The target was a polymerase nucleotidyl transferase domain-containing protein from the Patescibacteria group, possibly a single domain of it.

Target sequence: MKLSKKDLQKIIKILKQHEVKSAGLFGSYARGEATKKSDIDFLIEFNNKNTKSLLDIVALKLDLEDNLKKKCDIVTKRGLHFRIRPYVKKDLIKLYD

Starting antibody Fv, with each chain numbered sequentially: VH: QVQLQQSGPELVKPGASVKMSCKASGYISEYLVIGWVKQRTGQGLEWIGEIFVGFGVAYYNEKFKDKATLTADKSSNTAYMQLSSLTSEDSAVYFCARVNLRRHSAMDYWGQGTTVTVSS VL: DIELTQSPASLSASVGETVTITCRASGNLNNKVAWYQQKQGKSPQLLVYKASNLADGVPSRFSGSGSGTQYSLKINSLQPEDFGSYYCQHSDTGSTITFGGGTKLEIK

This is the structural model for those sequences.
């Protein structure tokens, strides 16, 4: 399954409303292997990462899920384990930066 | 629908501590966030802080960081606030409210309030 | 922290009148504004979220508007149950939550 251009436009709008500085897709949606049950995996960085918390991540997750009708998983660059970074970076489809 | 039931009024002495509760019932999301608000008689509303009940993670107004301690019991969907080193300035009604993360943290359901009276 | 200034601090009006309460911020709120009604002796109740969205069960005579640093709550055709205090709030997730100083709406 792939995200439509309309879905991508919604995603970018929502991400900017949540003060996301940069974002990309990874995981099954980025590899073109997504199924009906696949989560949409986002790698993000907030503008003011030192003032953002778990509340902000969950608020973004819920807003994306409500608009896309799909489960979404939000990972920050700060939260990304260094050992899995090469695999995420290899898959990454940049949305904006 | 969400209902928030707060514990009863407290009459306490200066220097003591008090712990109050806020129990959520009805349709409870796994992302329940409970905020706490102070209102002194005849005055406005002050945000104290909020707690993510399922994770036990609290966030505080800097003004209240040394006064209030927020905790939660996930299994009973109950949030707690402890106020320490009480003074007459702490006499107030304390409200809990559900913080709706889908509505930019607007507080859409409120408890009835717990009155704390600090007497000499 | 963003400061909120509500005006007027108090207001007298008659049933049937239309009133407007203003909330001015020291910085851009990006429509992250909520409005609450508090009747004397009662808990606050959410009226408006995201600047202009009515909460469930709120009568259509209430409306929110504004952008940037200035926001308003309008009450058309006041009813007896509308008298009480009103508060604006900067409802920004992850930030210190700030309430306006309040507006007391009294019957004339």
């Amino acid at each position: 399954m792939k995200l439509s251009k309309k879905d991508l436009q919604k995603i970018i709008k929502i991400l900017k409303q949540h003060e996301v500085k940069s974002a990309g897709l990874f995981g099954s949606y980025a590899r073109g292997e997504a199924t009906k049950k696949s989560d949409i995996d986002f790698l993000i960085e907030f503008n003011n990462k030192n003032t953002k918390s778990l509340l902000d991540i969950v608020a973004l997750k819920l807003d994306l899920e409500d608009n896309l009708k799909k489960k979404c998983d939000i990972v920050t660059k700060r939260g990304l384990h260094f050992r899995i970074r090469p695999y995420v970076k290899k898959d990454l489809i940049k949305l904006y930066d | 629908q969400v209902q928030l039931q707060q514990s009863g009024p407290e009459l306490v002495k200066p220097g003591a501590s008090v712990k109050m509760s806020c129990k959520a019932s009805g349709y409870i999301s796994e992302y329940l966030v409970i905020g706490w608000v102070k209102q002194r008689t005849g005055q406005g509303l002050e945000w104290i802080g909020e707690i993510f009940v399922g994770f036990g993670v609290a966030y505080y107004n800097e003004k209240f960081k040394d006064k209030a301690t927020l905790t939660a019991d996930k299994s009973s969907n109950t949030a707690y606030m402890q106020l320490s080193s009480l003074t007459s300035e702490d006499s107030a009604v304390y409200f809990c409210a559900r913080v709706n993360l889908r509505r930019h943290s607007a507080m859409d359901y409120w408890g009835q309030g717990t009155t704390v009276t600090v007497s000499s | 922290d963003i400061e909120l200034t509500q005006s007027p601090a108090s207001l007298s009006a008659s049933v049937g009148e239309t009133v407007t309460i203003t909330c001015r911020a020291s910085g851009n709120l990006n429509n992250k504004v909520a409005w609450y009604q508090q009747k004397q002796g009662k808990s606050p109740q959410l009226l408006v979220y995201k600047a202009s969205n009515l909460a469930d069960g709120v009568p259509s005579r209430f409306s929110g508007s504004g952008s940037g640093t200035q926001y308003s709550l309008k009450i058309n055709s006041l009813q007896p149950e509308d008298f009480g205090s009103y508060y604006c709030q900067h409802s920004d997730t992850g930030s210190t939550i700030t309430f306006g100083g309040g507006t007391k709406l009294e019957i004339k």

All structures and binding effects described here were computed, and none was measured.

The first trial introduced heavy-chain E50->I, and the resulting design was predicted to bind far better than the starting antibody. In CDR-H2, the glutamate had rested against L55, a leucine on a target helix, and the isoleucine kept that contact. Burying a carboxylate beside a hydrocarbon side chain costs it water without supplying a polar partner, so the gain probably came from making this contact nonpolar on both sides. Elsewhere, heavy-chain Y59 acquired a hydrogen bond to the backbone of target L54, while light-chain T93 lost its contacts with target L55 and D56. This design became the incumbent, the running best on which subsequent mutations were made.

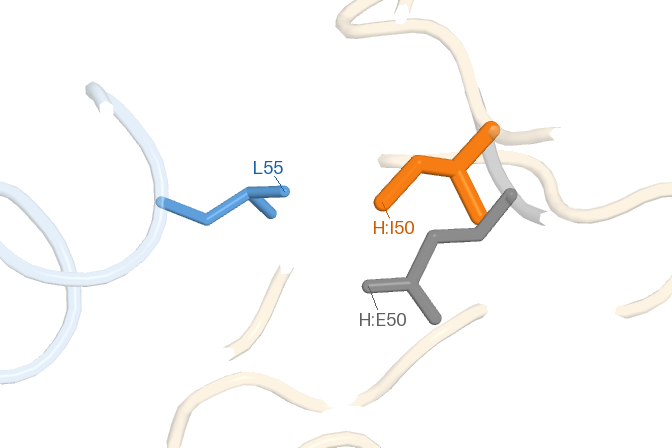
Heavy-chain E50->I beside target L55, with the old side chain in gray, the new one in orange and the target's residues in blue. Each close-up shows one of several predicted models, with close polar atoms joined by dashes; the discussion ignores those that don't recur across predictions.

The second trial made heavy-chain H104->R in CDR-H3, which left predicted binding about the same. The histidine had no persistent contact with the target, whereas the longer arginine reached the backbone of target Q17 and formed a hydrogen bond. An exposed bond of this kind may do little more than replace one to water. The mutation was not retained.

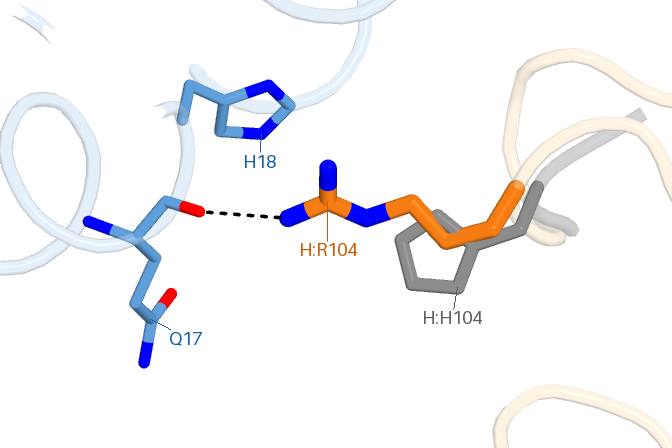
Heavy-chain H104->R, shown with target Q17 and H18.

In the third trial, heavy-chain Y31->A and R102->V together gave a design predicted to bind far worse. The CDR-H1 tyrosine had lain across target V58, K61 and L62, and the CDR-H3 arginine had rested against target L62 and D66, forming a salt bridge with the latter. The mutant could not be placed reliably on the target, so its contacts were unknown. Shortening both side chains plausibly uncovered this stretch of helix and removed a charge pair, although the effects could not be separated. The incumbent was unchanged.

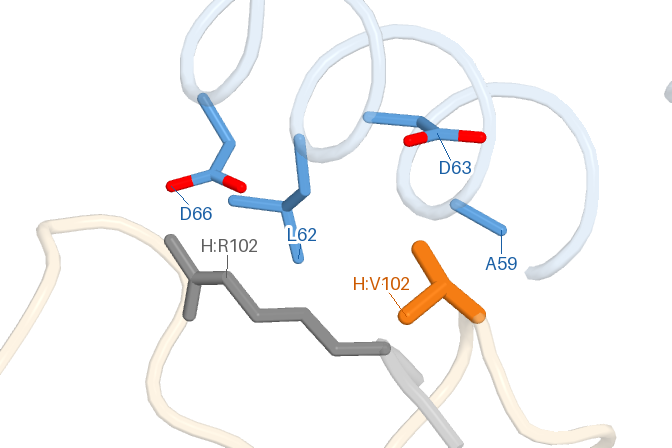
Heavy-chain R102->V, shown with target A59, L62, D63 and D66.

The fourth trial combined heavy-chain V57->K, Y59->R and L101->Q, and predicted binding was far worse. In the incumbent, V57 only grazed target L54, Y59 lay against target S53 and L55 while bonding to the L54 backbone, and L101 covered target L55, V58 and A59. No dependable model of the mutant complex emerged. Each mutation put a charged or polar group where the target presented mostly hydrocarbon, a likely mismatch that could not be assigned to any one position. All three were discarded.

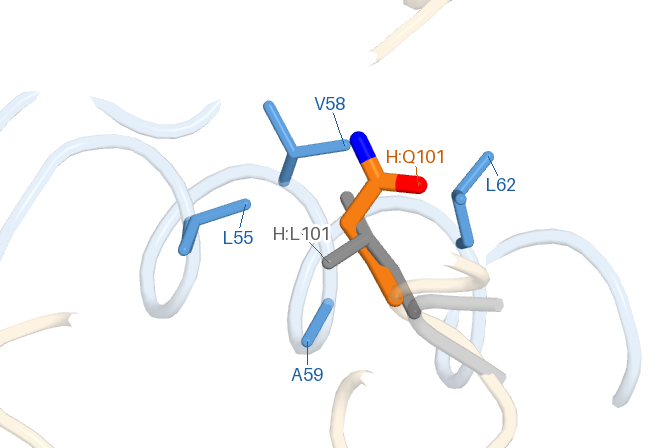
Heavy-chain L101->Q, shown with target L55, V58, A59 and L62.

Heavy-chain I50->V and light-chain D92->A, tested together in the fifth trial, were predicted to make the antibody bind better. The smaller valine only brushed target L55, and position 92 in CDR-L3 had no lasting target contact as either aspartate or alanine. The new contacts appeared elsewhere: heavy-chain V57 and Y59 settled against target L54, and the backbone of light-chain G94 formed a hydrogen bond with that of target T51. A small shift in how the antibody sat may therefore have been responsible, but neither mutation could be credited alone. Both were carried into the new incumbent.

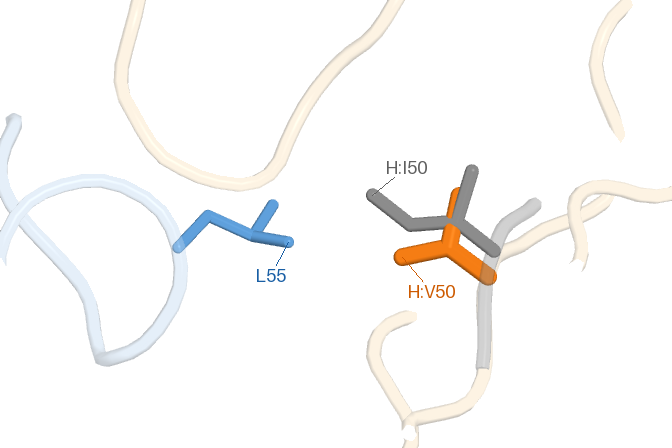
Heavy-chain I50->V, shown with target L55.

The sixth trial brought together heavy-chain F52->L, heavy-chain H104->R and light-chain G94->S, and the design was predicted to bind better. The leucine in CDR-H2 kept the phenylalanine's contacts with target L54 and L55 but no longer reached V58. The arginine, unlike the histidine, bonded to the backbone of target Q17 and leaned against H18. In CDR-L3, the serine exchanged the glycine's backbone bond to target T51 for contact with L55 and D56, making hydrogen bonds to D56 that included one from its own backbone. Heavy-chain V50 also closed up against target L55, while heavy-chain V57 and Y59 lost their packing with target L54.

A small hydroxyl side chain suits a neighboring aspartate, which made the serine a plausible contributor, and the arginine alone had made no appreciable difference in the second trial. The three effects were nevertheless unresolved, and all three mutations passed into the new incumbent.

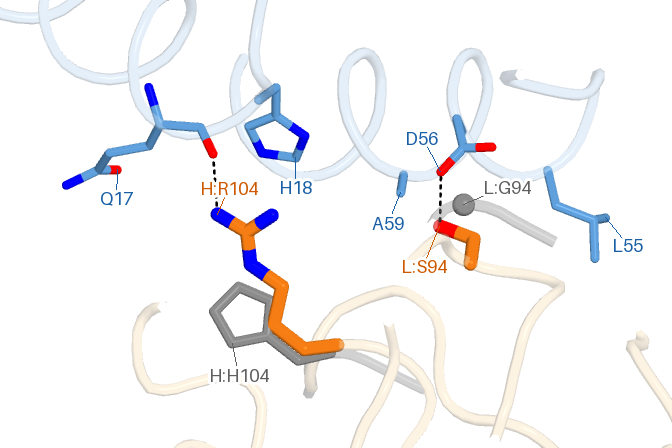
Light-chain G94->S and heavy-chain H104->R, with the old binder laid onto the new pose, shown with target Q17, H18, L55, D56 and A59.

With light-chain S95->Y, the seventh trial produced a design predicted to bind far worse. This CDR-L3 serine had only skimmed target S53 and L55, while the tyrosine pressed against S53. The contacts alone did not explain so large a loss. One possibility was that the loop could not accommodate a larger side chain while holding its neighboring residues in place. The incumbent kept its serine.

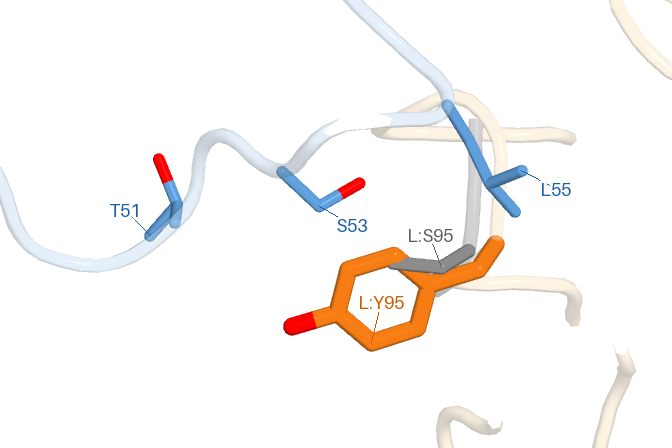
Light-chain S95->Y, shown with target T51, S53 and L55.

The eighth trial tested light-chain A55->Y, and predicted binding was essentially unchanged. Neither residue at this CDR-L2 position made a sustained contact with the target, so the added aromatic surface apparently had nothing to engage. The mutation was set aside.

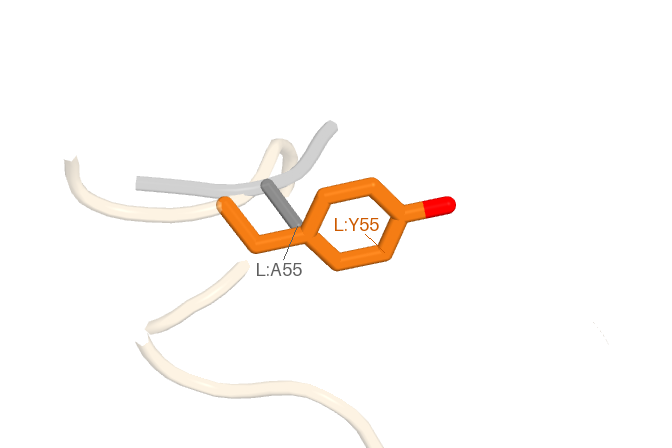
Light-chain A55->Y, with no target residue close enough to be drawn.

In the ninth trial, heavy-chain V33->L and L101->F yielded an antibody predicted to bind worse. Position 33 in CDR-H1 stayed against target L55, and the phenylalanine extended the leucine's coverage of target V58 and A59 to include L55 and L62. However, heavy-chain Y31 lost touch with target K61, heavy-chain V50 with target L55, and heavy-chain L52 with target L54. The larger side chains seemed to have gained surface by displacing their neighbors, suggesting that fit mattered more here than hydrophobic bulk. Neither was kept.

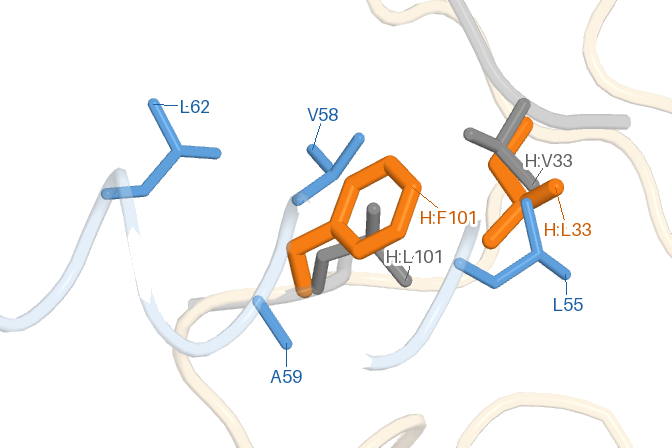
Heavy-chain L101->F and V33->L, shown with target L55, V58, A59 and L62.

The tenth trial paired heavy-chain Y31->H with R104->E, and the design was predicted to bind about as well as the incumbent. The histidine preserved the tyrosine's contacts with target V58 and L62 but not with K61. The glutamate gave up the arginine's interactions with target Q17 and H18 and found no stable replacement. Unless opposing effects cancelled, a smaller ring sufficed at position 31 and the contacts of position 104 were dispensable, in keeping with the second trial. The incumbent remained in place.

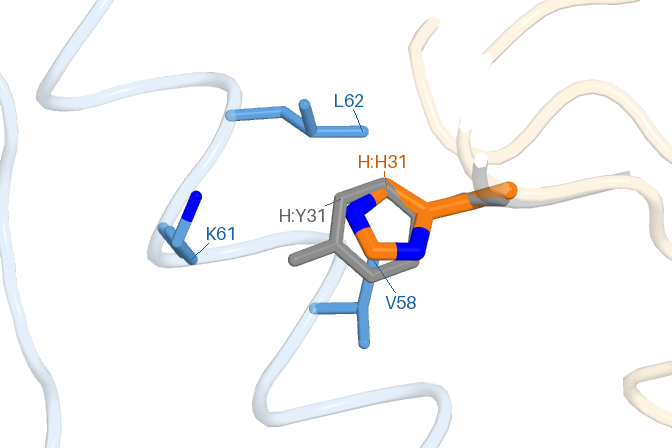
Heavy-chain Y31->H, shown with target V58, K61 and L62.

Heavy-chain Y31->H, L52->N and R102->Q made up the eleventh trial, for which the prediction was far worse binding. The histidine again touched target V58 and L62 without reaching K61. The asparagine held on to target L55 but lost L54, and heavy-chain Y59 also lost its bond to the L54 backbone. The glutamine stayed against target L62 and bonded to its backbone, but the arginine's contact and salt bridge with target D66 were gone. Because the histidine had been tolerated in the preceding trial, the likelier causes were a polar amide facing the target's leucines, the missing charge pair, or both. The design was dropped.

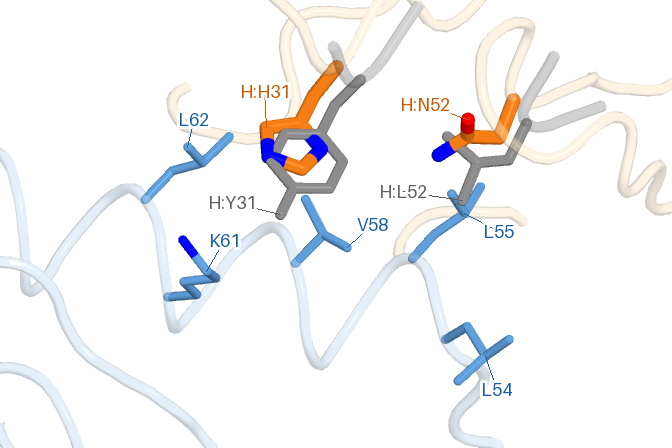
Heavy-chain Y31->H and L52->N, shown with target L54, L55, V58, K61 and L62.

The twelfth trial made light-chain S95->T, which was predicted to bind worse. Where the serine had lightly touched target S53 and L55, the threonine sat firmly against L55. As with tyrosine, closer contact came with a loss, here a smaller one, from only an added methyl group. This supported the inference that the position had little room or that the loop's shape depended on serine, which was retained.

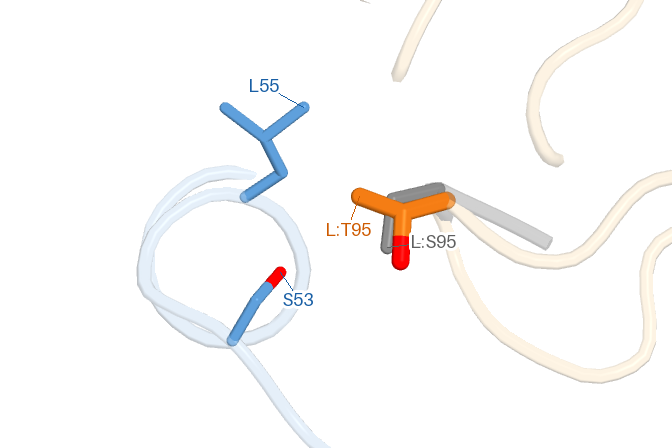
Light-chain S95->T, shown with target S53 and L55.

For the thirteenth trial, heavy-chain L52->F was combined with R104->G, and worse binding was predicted. The restored phenylalanine added target V58 to the contacts with L54 and L55, while the glycine lost target Q17 and H18. Heavy-chain V57 regained target L54, and light-chain N30 bonded to target E19. Meanwhile, heavy-chain V50 and light-chain S94 both withdrew from target L55, and the backbone of S94 bonded to target T51 in place of D56. This partly reversed the rearrangement of the sixth trial, hinting that leucine allowed a better fit around target L55, though the glycine might also have loosened CDR-H3. The incumbent stood.

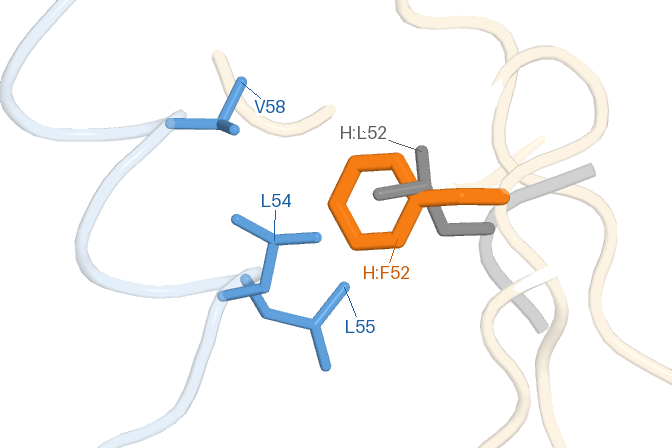
Heavy-chain L52->F, shown with target L54, L55 and V58.

The fourteenth trial coupled heavy-chain R104->T with light-chain S95->R, giving a design predicted to bind worse. The threonine did not maintain the contacts with target Q17 and H18. The new light-chain arginine ranged over target N50, T51, S53 and L55 but touched them only faintly, offering little beyond the serine's slight contacts. Since position 104 had tolerated other residues and both earlier enlargements at position 95 had been unfavorable, the light-chain mutation was the likelier cause, though it was not tested alone. Neither mutation was adopted.

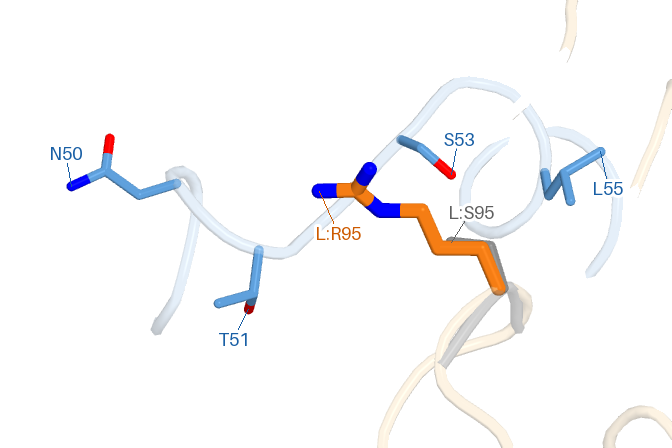
Light-chain S95->R, shown with target N50, T51, S53 and L55.

Heavy-chain L101->M and light-chain S94->R followed in the fifteenth trial and were jointly predicted to bind worse. The methionine added target L55 to the leucine's contacts with V58 and A59. The arginine stayed against target L55 and D56, reached A59, and replaced the serine's hydrogen bonds with a salt bridge to D56. Heavy-chain Y31 gained a hydrogen bond to target K61, and heavy-chain V57 gained contact with target L54. Against this, heavy-chain V50 left target L55, heavy-chain R102 no longer lay closely against target D66, and heavy-chain R104 lost its bond to target Q17. The long, flexible side chains may have disturbed the surrounding fit by more than the new charge pair repaid, and both were discarded.

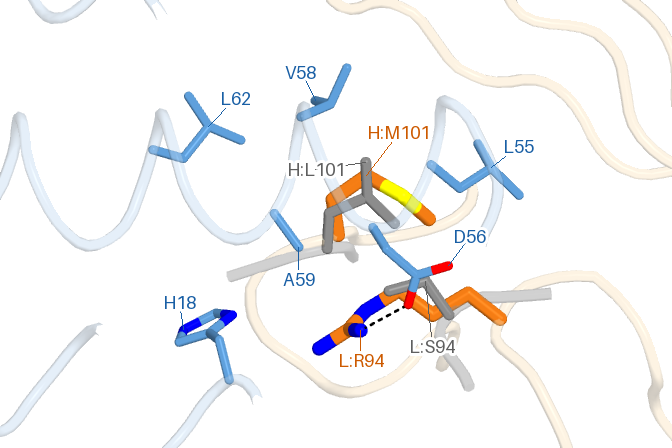
Light-chain S94->R and heavy-chain L101->M, shown with target H18, L55, D56, V58, A59 and L62.

The sixteenth trial introduced light-chain K32->L, with no appreciable change in predicted binding. The CDR-L1 lysine had formed a salt bridge with E19, in a target loop, whereas the leucine made no lasting contact. This peripheral charge pair was probably well hydrated and contributed little. The lysine was left in place.

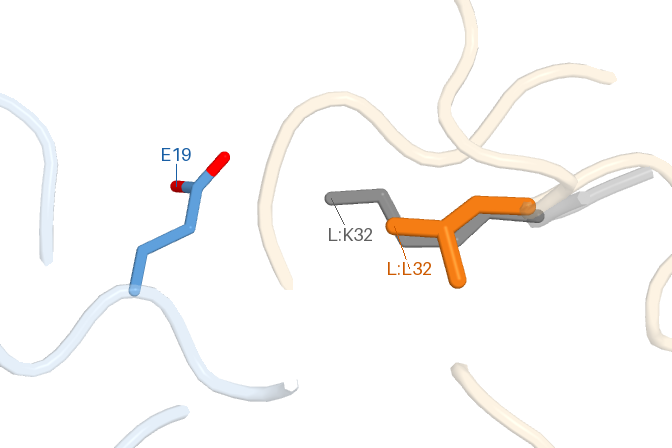
Light-chain K32->L, shown with target E19.

The best design overall was the incumbent established in the sixth trial, which carried heavy-chain E50->V, F52->L and H104->R together with light-chain D92->A and G94->S. It was predicted to bind far better than the starting antibody, and its interface was modelled with confidence.

Final sequence: VH: QVQLQQSGPELVKPGASVKMSCKASGYISEYLVIGWVKQRTGQGLEWIGVILVGFGVAYYNEKFKDKATLTADKSSNTAYMQLSSLTSEDSAVYFCARVNLRRRSAMDYWGQGTTVTVSS VL: DIELTQSPASLSASVGETVTITCRASGNLNNKVAWYQQKQGKSPQLLVYKASNLADGVPSRFSGSGSGTQYSLKINSLQPEDFGSYYCQHSATSSTITFGGGTKLEIK

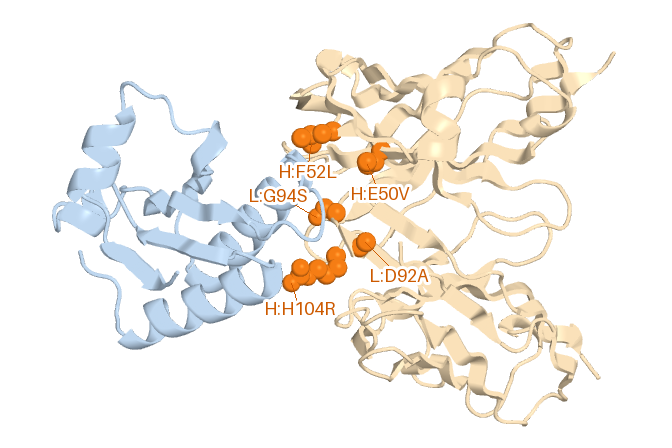
The whole final complex, with the target in pale blue, the binder in pale orange and the side chains that differ from the start as orange spheres.

Taken together, the predictions favored a close, nonpolar fit around the helical target surface formed by L54, L55, V58, A59 and L62. Moderately sized aliphatic residues at heavy-chain positions 33, 50, 52 and 101 carried this core, and replacing the glutamate at position 50 gave the clearest gain from a single mutation. Rings flanked the core, with heavy-chain Y59 bonding to the backbone of target L54 and either tyrosine or histidine at heavy-chain position 31 covering target V58 and L62. The favored designs also met the target's aspartates with heavy-chain R102 at D66 and a small hydrogen-bonding residue, light-chain S94, at D56, although neither preference was isolated.

The predictions disfavored combinations that put polar or charged groups against the hydrophobic patch, enlarged the residues lining it, or cut back heavy-chain Y31 and R102 together. They also disfavored every larger replacement tried for light-chain S95. Contacts with target Q17, H18 and E19 appeared optional, and additional contacts offered no predicted advantage when they came at the expense of the fit around target L55.